Binding a Hemolysin Activation Protein: Problems and Solutions

The target is hemolysin activation protein from Enterobacterales, and the chain used here may be only one domain of it. It is a small protein, shown in full here.

Target sequence: MKTKQQWLFQLRKCGTLATLETVAERIEKRLTAEERPTFWLATDHRRAEITMKKLYDTVPANVWRYVK

The site is built mostly from helices, which supply Glu21, Glu25, Glu28, Trp40, Leu41, Asp44, Arg47, Trp64 and Arg65. Val67 and Lys68 join from a loop at the end of the chain. The surface therefore mixes acidic residues, basic residues and two large aromatic ones.

The binder is a nanobody, a single antibody domain that grips its target with three loops, CDR1, CDR2 and CDR3. Its residues are counted straight along the chain, not by an antibody numbering scheme.

Starting binder sequence: EVQLQASGGGLVQAGGSLRLSCAASGRTSIIKSSAWFRQAPGKEREFVTAIVWIGGSTSYTDSVKGRFTISRDNAKNTVYLEMNSLKPEDTAVYYCATGRLAQISALINEDSYNYWGQGTQVTVSS

In the starting model, CDR1 offers Arg27 to the target's Glu25 and Lys32 to its Glu28 and Trp40. CDR2 rests Ile54 on Trp40. CDR3 does the most, with Arg100, Leu101, Ala102, Gln103, Ala106, Asn109 and Ser112 all in contact. The structures here, and every effect on binding described, come from a structure prediction model and not from a laboratory test.

Each problem applies its changes to the working design, meaning the best design so far.

1. Problem: Two CDR3 residues of the starting design change together. Estimate whether D111E with N114I improves, impairs, or maintains binding. Solution: It likely improves binding, so both changes enter the working design. Asp111 lies lightly against the target's Arg65, Val67 and Lys68, and Glu111 keeps light contact with Arg65 and Lys68. Asn114 touches Lys68 only lightly, and Ile114 makes no lasting contact. Nearby, the binder's Leu101 now also rests on Lys68. A plausible reason is that Glu111 keeps a negative charge beside two basic residues, but the pair cannot be split to say which change helps.

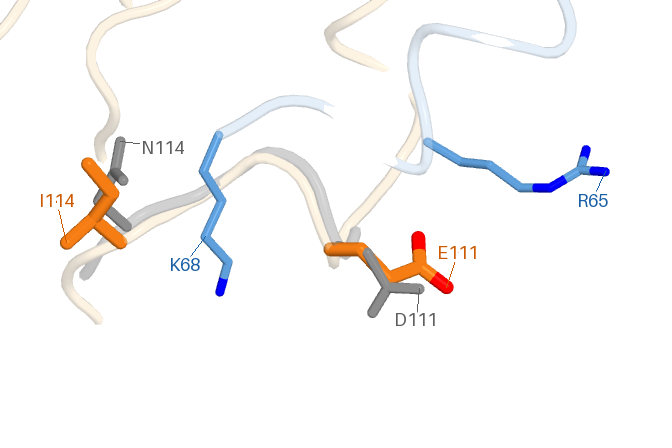
Close-up of D111E and N114I with target residues Arg65 and Lys68; the old side chains are gray, the new ones orange and the target's residues blue. The close-ups each come from a single predicted structure, whose polar contacts are dashed; the description keeps to bonds found in a majority of the models.

2. Problem: Still in CDR3, could you be kind and say whether after S105Q and Y113R the binder attaches to the target better than before? Solution: No, the prediction is about as before, and the working design stays as it is. Ser105 brushes the target's Trp64. Gln105 is longer and also reaches Val59 and Ala61, though only lightly. Tyr113 and Arg113 both make slight contact with Lys68. Probably little changes because these are light contacts at the margin, both before and after.

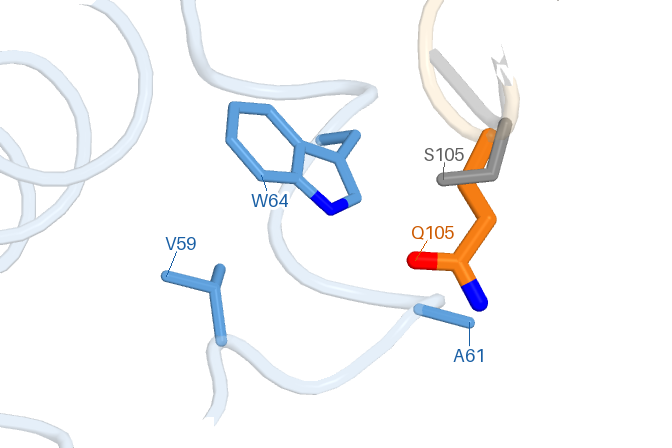
Close-up of S105Q with target residues Val59, Ala61 and Trp64.

3. Problem: Ser112, in CDR3, uses its side chain to hydrogen-bond to the target's backbone at Trp64 and Val67. If the binder carried S112G, would its binding to the target get stronger? Solution: No, binding is expected to stay about the same, and the change is not kept. Glycine has no side chain to make those hydrogen bonds, so only light contact with Val67 and Lys68 remains. Leu101 also loses its contact with Arg47. The contacts alone would suggest a cost, and they do not explain why none is predicted.

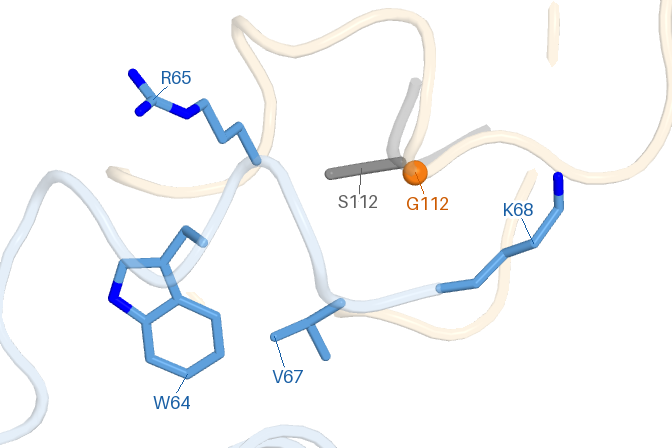
Close-up of S112G with target residues Trp64, Arg65, Val67 and Lys68.

4. Problem: Ile54 in CDR2 rests on the target's Trp40, and Ala106 in CDR3 rests on Trp64. Identify the impact of I54Q with A106D on the binding strength of this binder. Solution: Predicted binding strength decreases by a large margin, and the working design is unchanged. The model finds no placement of this variant that can be trusted, so its new contacts cannot be read. The likely trouble is that both changes put polar or charged groups where nonpolar ones met tryptophan. Either change, or both, could be responsible.

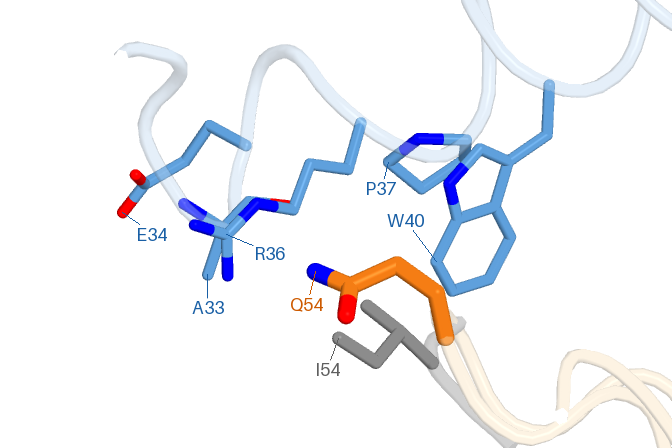
Close-up of I54Q, laid onto the earlier design's pose, with target residues Ala33, Glu34, Arg36, Pro37 and Trp40.

5. Problem: In the working design, Arg100 of CDR3 forms a salt bridge with the target's Glu21 and lies against Glu21, Arg47 and Lys68. So if I introduce R100H, does binding go down? Solution: Yes, it is predicted to drop, and Arg100 stays. His100 makes only light contact with Asp44 and Lys68, the salt bridge is gone, and Leu101 loses its contact with Arg47. Histidine is shorter than arginine and usually carries little positive charge, which probably makes it a poor partner for Glu21.

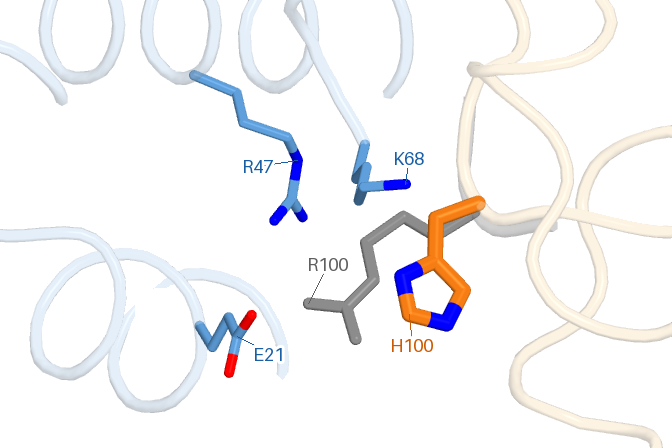
Close-up of R100H with target residues Glu21, Arg47 and Lys68.

6. Problem: Position 100 can also take a larger aromatic ring. Estimate whether R100Y improves, impairs, or maintains binding. Solution: It likely impairs binding, and severely, so the working design keeps arginine. Tyr100 touches Asp44, Arg47 and Lys68 only lightly, and nothing pairs with Glu21. Leu101 again loses Arg47. Tyrosine is bulky but uncharged, so it presumably cannot replace the attraction between arginine and the target's glutamate.

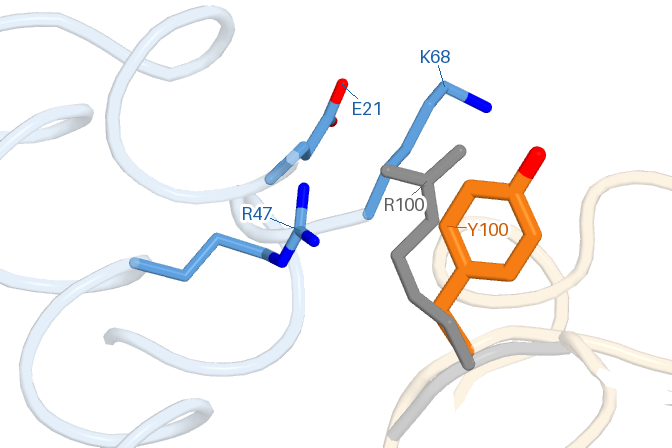
Close-up of R100Y with target residues Glu21, Arg47 and Lys68.

7. Problem: Lys32 in CDR1 forms a salt bridge with the target's Glu28 and lies on Trp40, while Leu101 in CDR3 rests on Asp44, Arg47, Val67 and Lys68. Could you be kind and say whether after K32D and L101A the binder attaches to the target better than before? Solution: No, it is predicted to attach far less well, and neither change is kept. No reliable placement emerges, so the new contacts stay unknown. Aspartate would bring a negative charge towards Glu28, and alanine would remove most of leucine's bulk. Both are reasonable suspects, and this pair cannot separate them.

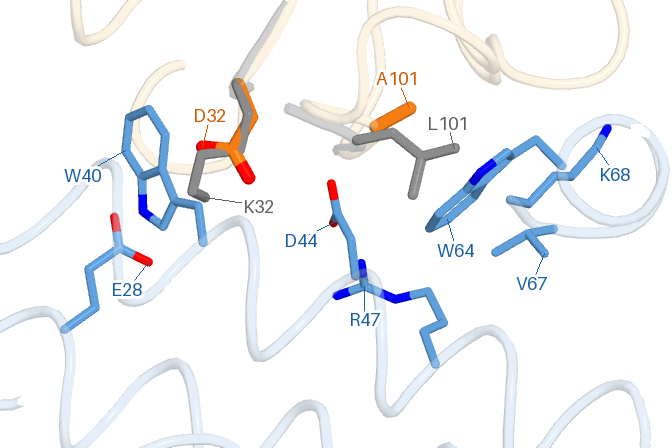
Close-up of K32D and L101A, laid onto the earlier design's pose, with target residues Glu28, Trp40, Asp44, Arg47, Trp64, Val67 and Lys68.

8. Problem: Lysine carries the same charge as arginine. If the binder carried R100K, would its binding to the target get stronger? Solution: No, it is predicted to weaken instead, and Arg100 remains in the working design. Lys100 keeps the salt bridge with Glu21 and, like arginine, sits near the like-charged Arg47. What disappears is the close contact with Glu21, Arg47 and Lys68, along with Leu101's contact with Arg47. Charge alone therefore seems not to be enough here, and arginine's larger, flatter end group probably fills the space better.

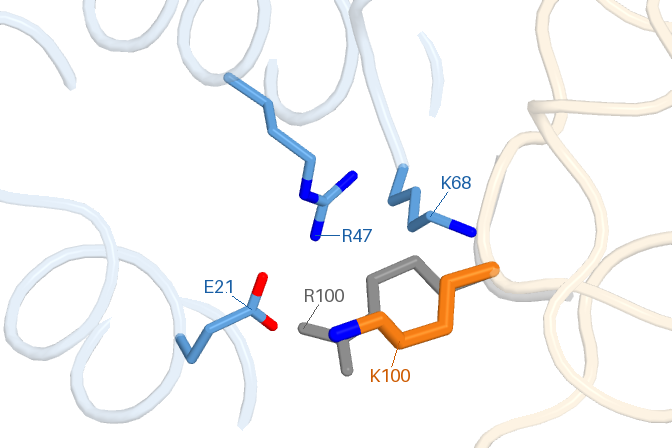
Close-up of R100K with target residues Glu21, Arg47 and Lys68.

9. Problem: Two nonpolar CDR3 residues become polar, Leu101 over Asp44, Arg47, Val67 and Lys68, and Ala106 against Trp64. Identify the impact of L101H with A106Q on the binding strength of this binder. Solution: Predicted binding strength decreases greatly, and the working design stands. The model gives no dependable placement, so no new contacts can be described. One likely reason is the loss of nonpolar surface at both positions, with glutamine also being much larger than alanine. The share owed to each change is unknown.

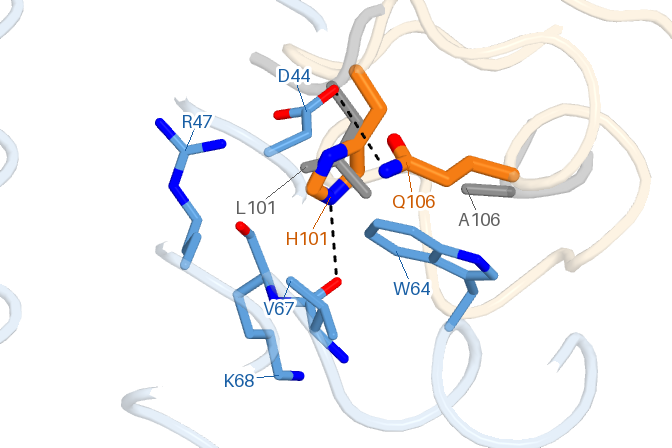
Close-up of L101H and A106Q with target residues Asp44, Arg47, Trp64, Val67 and Lys68.

10. Problem: Leu101 can instead become a larger nonpolar residue while its neighbor Ser105 becomes smaller. So if I introduce L101F and S105A, does binding go down? Solution: No, it is predicted to hold steady, and the working design is not replaced. Phe101 keeps all of leucine's contacts and adds Trp64, which Ala105 now rests on too. Against that, Arg27 loses its salt bridge with Glu25, and Arg100 loses its close contact with Glu21 and Lys68. The gains and losses may roughly cancel.

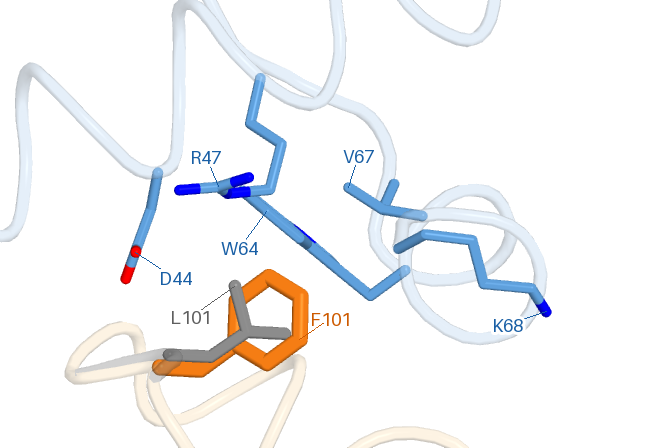
Close-up of L101F with target residues Asp44, Arg47, Trp64, Val67 and Lys68.

11. Problem: Position 100 now receives a small polar residue. Estimate whether R100S improves, impairs, or maintains binding. Solution: It likely impairs binding, so arginine stays. Ser100 makes only slight contact with the target's Asp44. The salt bridge with Glu21 and the contacts with Arg47 and Lys68 all vanish, as does Leu101's contact with Arg47. Serine is probably too short, and it has no charge to offer Glu21.

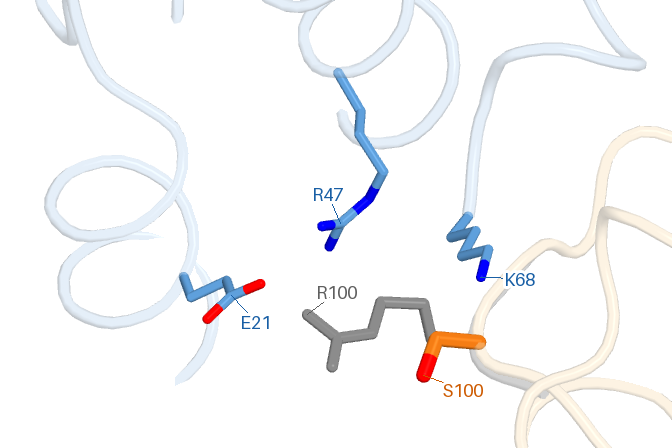
Close-up of R100S with target residues Glu21, Arg47 and Lys68.

12. Problem: In CDR1, Arg27 forms a salt bridge with the target's Glu25, and in CDR3, Ser112 hydrogen-bonds to the backbone of Trp64 and Val67. Could you be kind and say whether after R27E and S112N the binder attaches to the target better than before? Solution: No, it is predicted to attach far less well, and both changes are dropped. Asn112 keeps the same hydrogen bonds, whereas Glu27 makes no lasting contact. Suspicion therefore falls on R27E, which sets a negative charge near a negative residue, although the two changes are not tested apart.

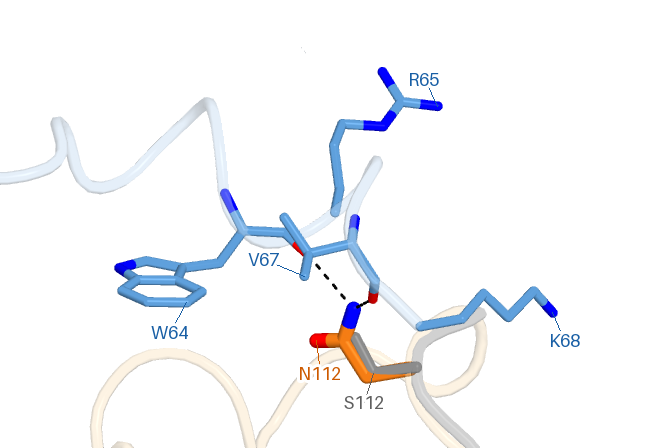
Close-up of S112N with target residues Trp64, Arg65, Val67 and Lys68.

13. Problem: Both changes are in CDR3 this time. If the binder carried R100L and S112A, would its binding to the target get stronger? Solution: No, it is predicted to weaken a great deal, and the working design is kept. Leu100 only grazes Asp44 and loses the salt bridge with Glu21. Ala112 loses the hydrogen bonds to the backbone of Trp64 and Val67, and Leu101 loses Arg47. Leucine has bulk but no charge, which probably matters. S112G lost the same hydrogen bonds at no predicted cost, so R100L looks the likelier culprit, without proof.

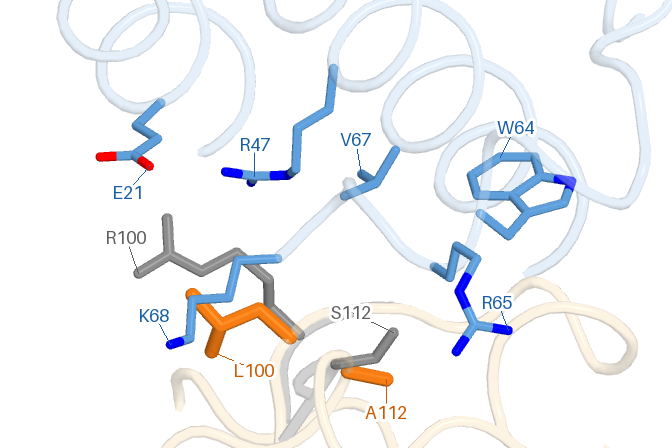
Close-up of R100L and S112A with target residues Glu21, Arg47, Trp64, Arg65, Val67 and Lys68.

14. Problem: Ile30 in CDR1 has no lasting contact with the target. Identify the impact of I30R with S112A on the binding strength of this binder. Solution: Predicted binding strength decreases, and neither change is adopted. Arg30 does form a salt bridge with the target's Glu25, but Arg27 loses its own with the same residue, so one seems to be traded for the other. Ala112 gives up its hydrogen bonds. Arg100 gains one to the backbone of Lys68 but no longer rests against that residue. The contacts do not show which change does the harm.

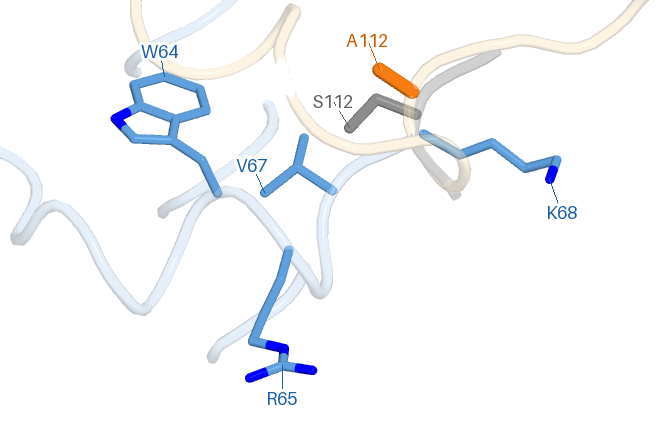
Close-up of S112A with target residues Trp64, Arg65, Val67 and Lys68.

15. Problem: Two arginines give way to aromatic residues, one in CDR1 and one in CDR3. So if I introduce R27Y and R100W, does binding go down? Solution: Yes, it is predicted to drop sharply, and both arginines stay. Tyr27 finds no lasting contact, and Trp100 rests only on Lys68, so the salt bridges with Glu25 and Glu21 are both lost. Leu101 loses Arg47 and Lys68, and Ser112 loses its hydrogen bond at Trp64. A new hydrogen bond from Ser105 to Trp64 does not make up for this. Losing two positive charges beside acidic residues is the probable reason, with the shares unknown.

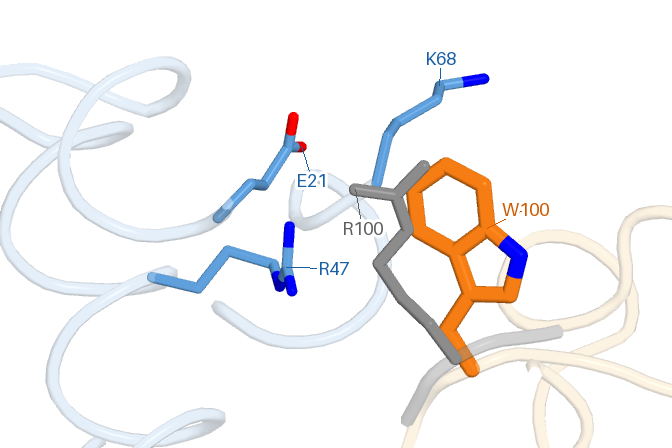
Close-up of R100W with target residues Glu21, Arg47 and Lys68.

16. Problem: Two CDR3 positions receive small polar residues. Estimate whether R100T with A106S improves, impairs, or maintains binding. Solution: It likely impairs binding severely, and the working design is unchanged. Ser106 still rests on the target's Trp64, as Ala106 does. Thr100 has only light contact with Asp44 and Lys68 and no salt bridge with Glu21. Leu101 loses Arg47 and Lys68, and Ser112 loses its hydrogen bond at Trp64. The short, uncharged threonine is the more likely cause, though A106S is not tested alone.

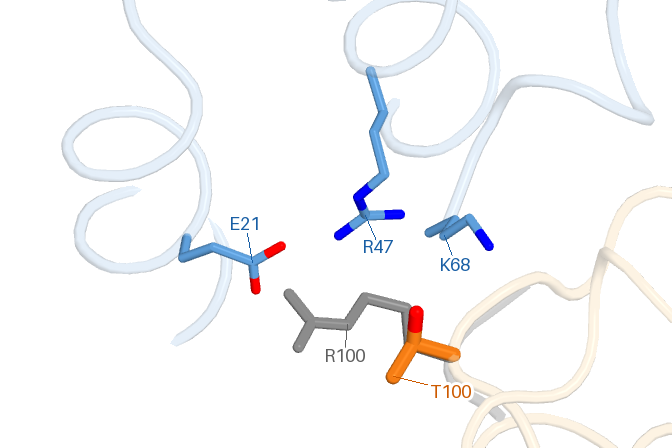
Close-up of R100T with target residues Glu21, Arg47 and Lys68.

17. Problem: Attention returns to CDR2, where Ile54 rests on the target's Trp40. Could you be kind and say whether after I54Y the binder attaches to the target better than before? Solution: Yes, it is predicted to attach better, and Tyr54 joins the working design. The listed contact is the same before and after, since both residues rest on Trp40. The difference probably lies in its quality, because tyrosine offers a broad aromatic ring to another aromatic residue.

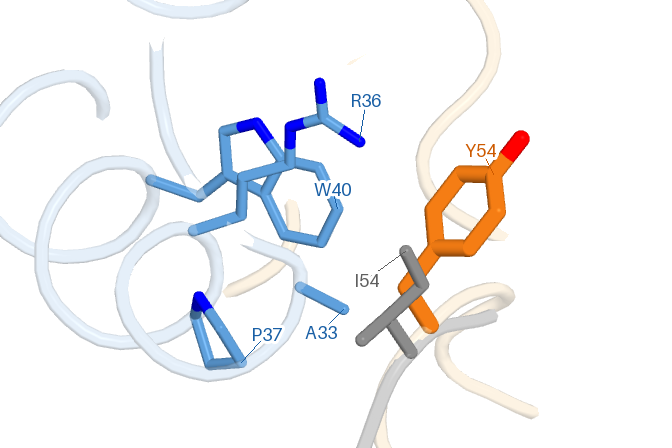
Close-up of I54Y with target residues Ala33, Arg36, Pro37 and Trp40.

18. Problem: The new Tyr54 can be exchanged for a smaller aromatic residue. If the binder carried Y54H, would its binding to the target get stronger? Solution: No, binding is predicted to stay about the same, and Tyr54 is kept. His54 still rests on Trp40. Histidine also has a flat aromatic ring, which may be why it serves about as well in the model.

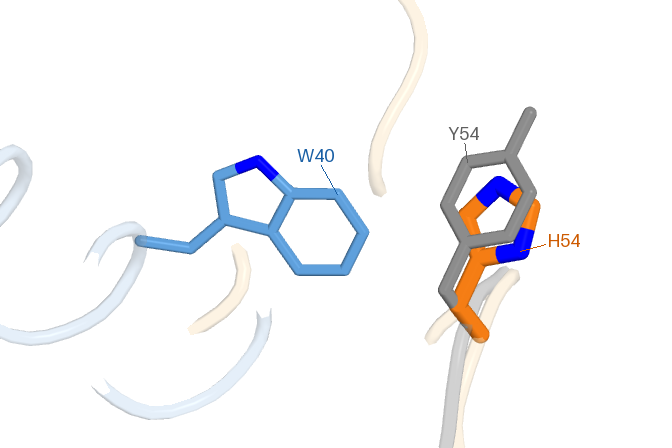
Close-up of Y54H with target residue Trp40.

The best design overall is thus the starting nanobody with D111E, N114I and I54Y, and it is predicted to bind better than the start.

Final binder sequence: EVQLQASGGGLVQAGGSLRLSCAASGRTSIIKSSAWFRQAPGKEREFVTAIVWYGGSTSYTDSVKGRFTISRDNAKNTVYLEMNSLKPEDTAVYYCATGRLAQISALINEESYIYWGQGTQVTVSS

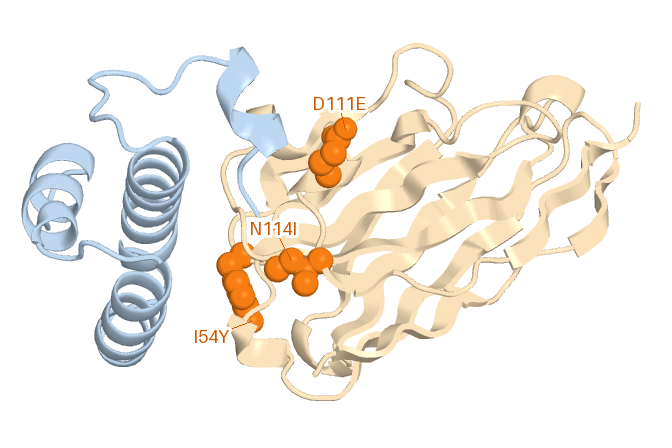
The whole final complex, with the target in pale blue, the binder in pale orange and the side chains that differ from the start as orange spheres.

What does this target want from a binder? The predictions favor positive charge facing its acidic helix residues. The clearest case is position 100, where arginine pairs with Glu21 and also lies against Arg47 and Lys68. Every replacement tried there is predicted to do worse, even lysine, which keeps the charge. Arg27 opposite Glu25 and Lys32 opposite Glu28 appear to follow the same rule, but they were only changed alongside other residues. Negative charge at either place is best avoided.

The target's tryptophans favor nonpolar or aromatic partners. At position 54, over Trp40, an aromatic ring is predicted to beat isoleucine, with tyrosine and histidine about equal. Position 106, against Trp64, seems to suit a small residue such as alanine, while aspartate and glutamine appear only in pairs that fail. Position 101 seems to need nonpolar bulk, since phenylalanine is tolerated together with S105A, whereas alanine and histidine occur only in failing pairs.

Other positions look more forgiving. Ser112 can become glycine without predicted loss, despite its hydrogen bonds, and position 105 accepts glutamine or alanine in the pairs tried. Glu111, near Arg65 and Lys68, belongs to a helpful pair, but its own share is unknown. Ala102, Gln103 and Asn109 also touch the target and were never varied, so the predictions offer no guidance on replacing them.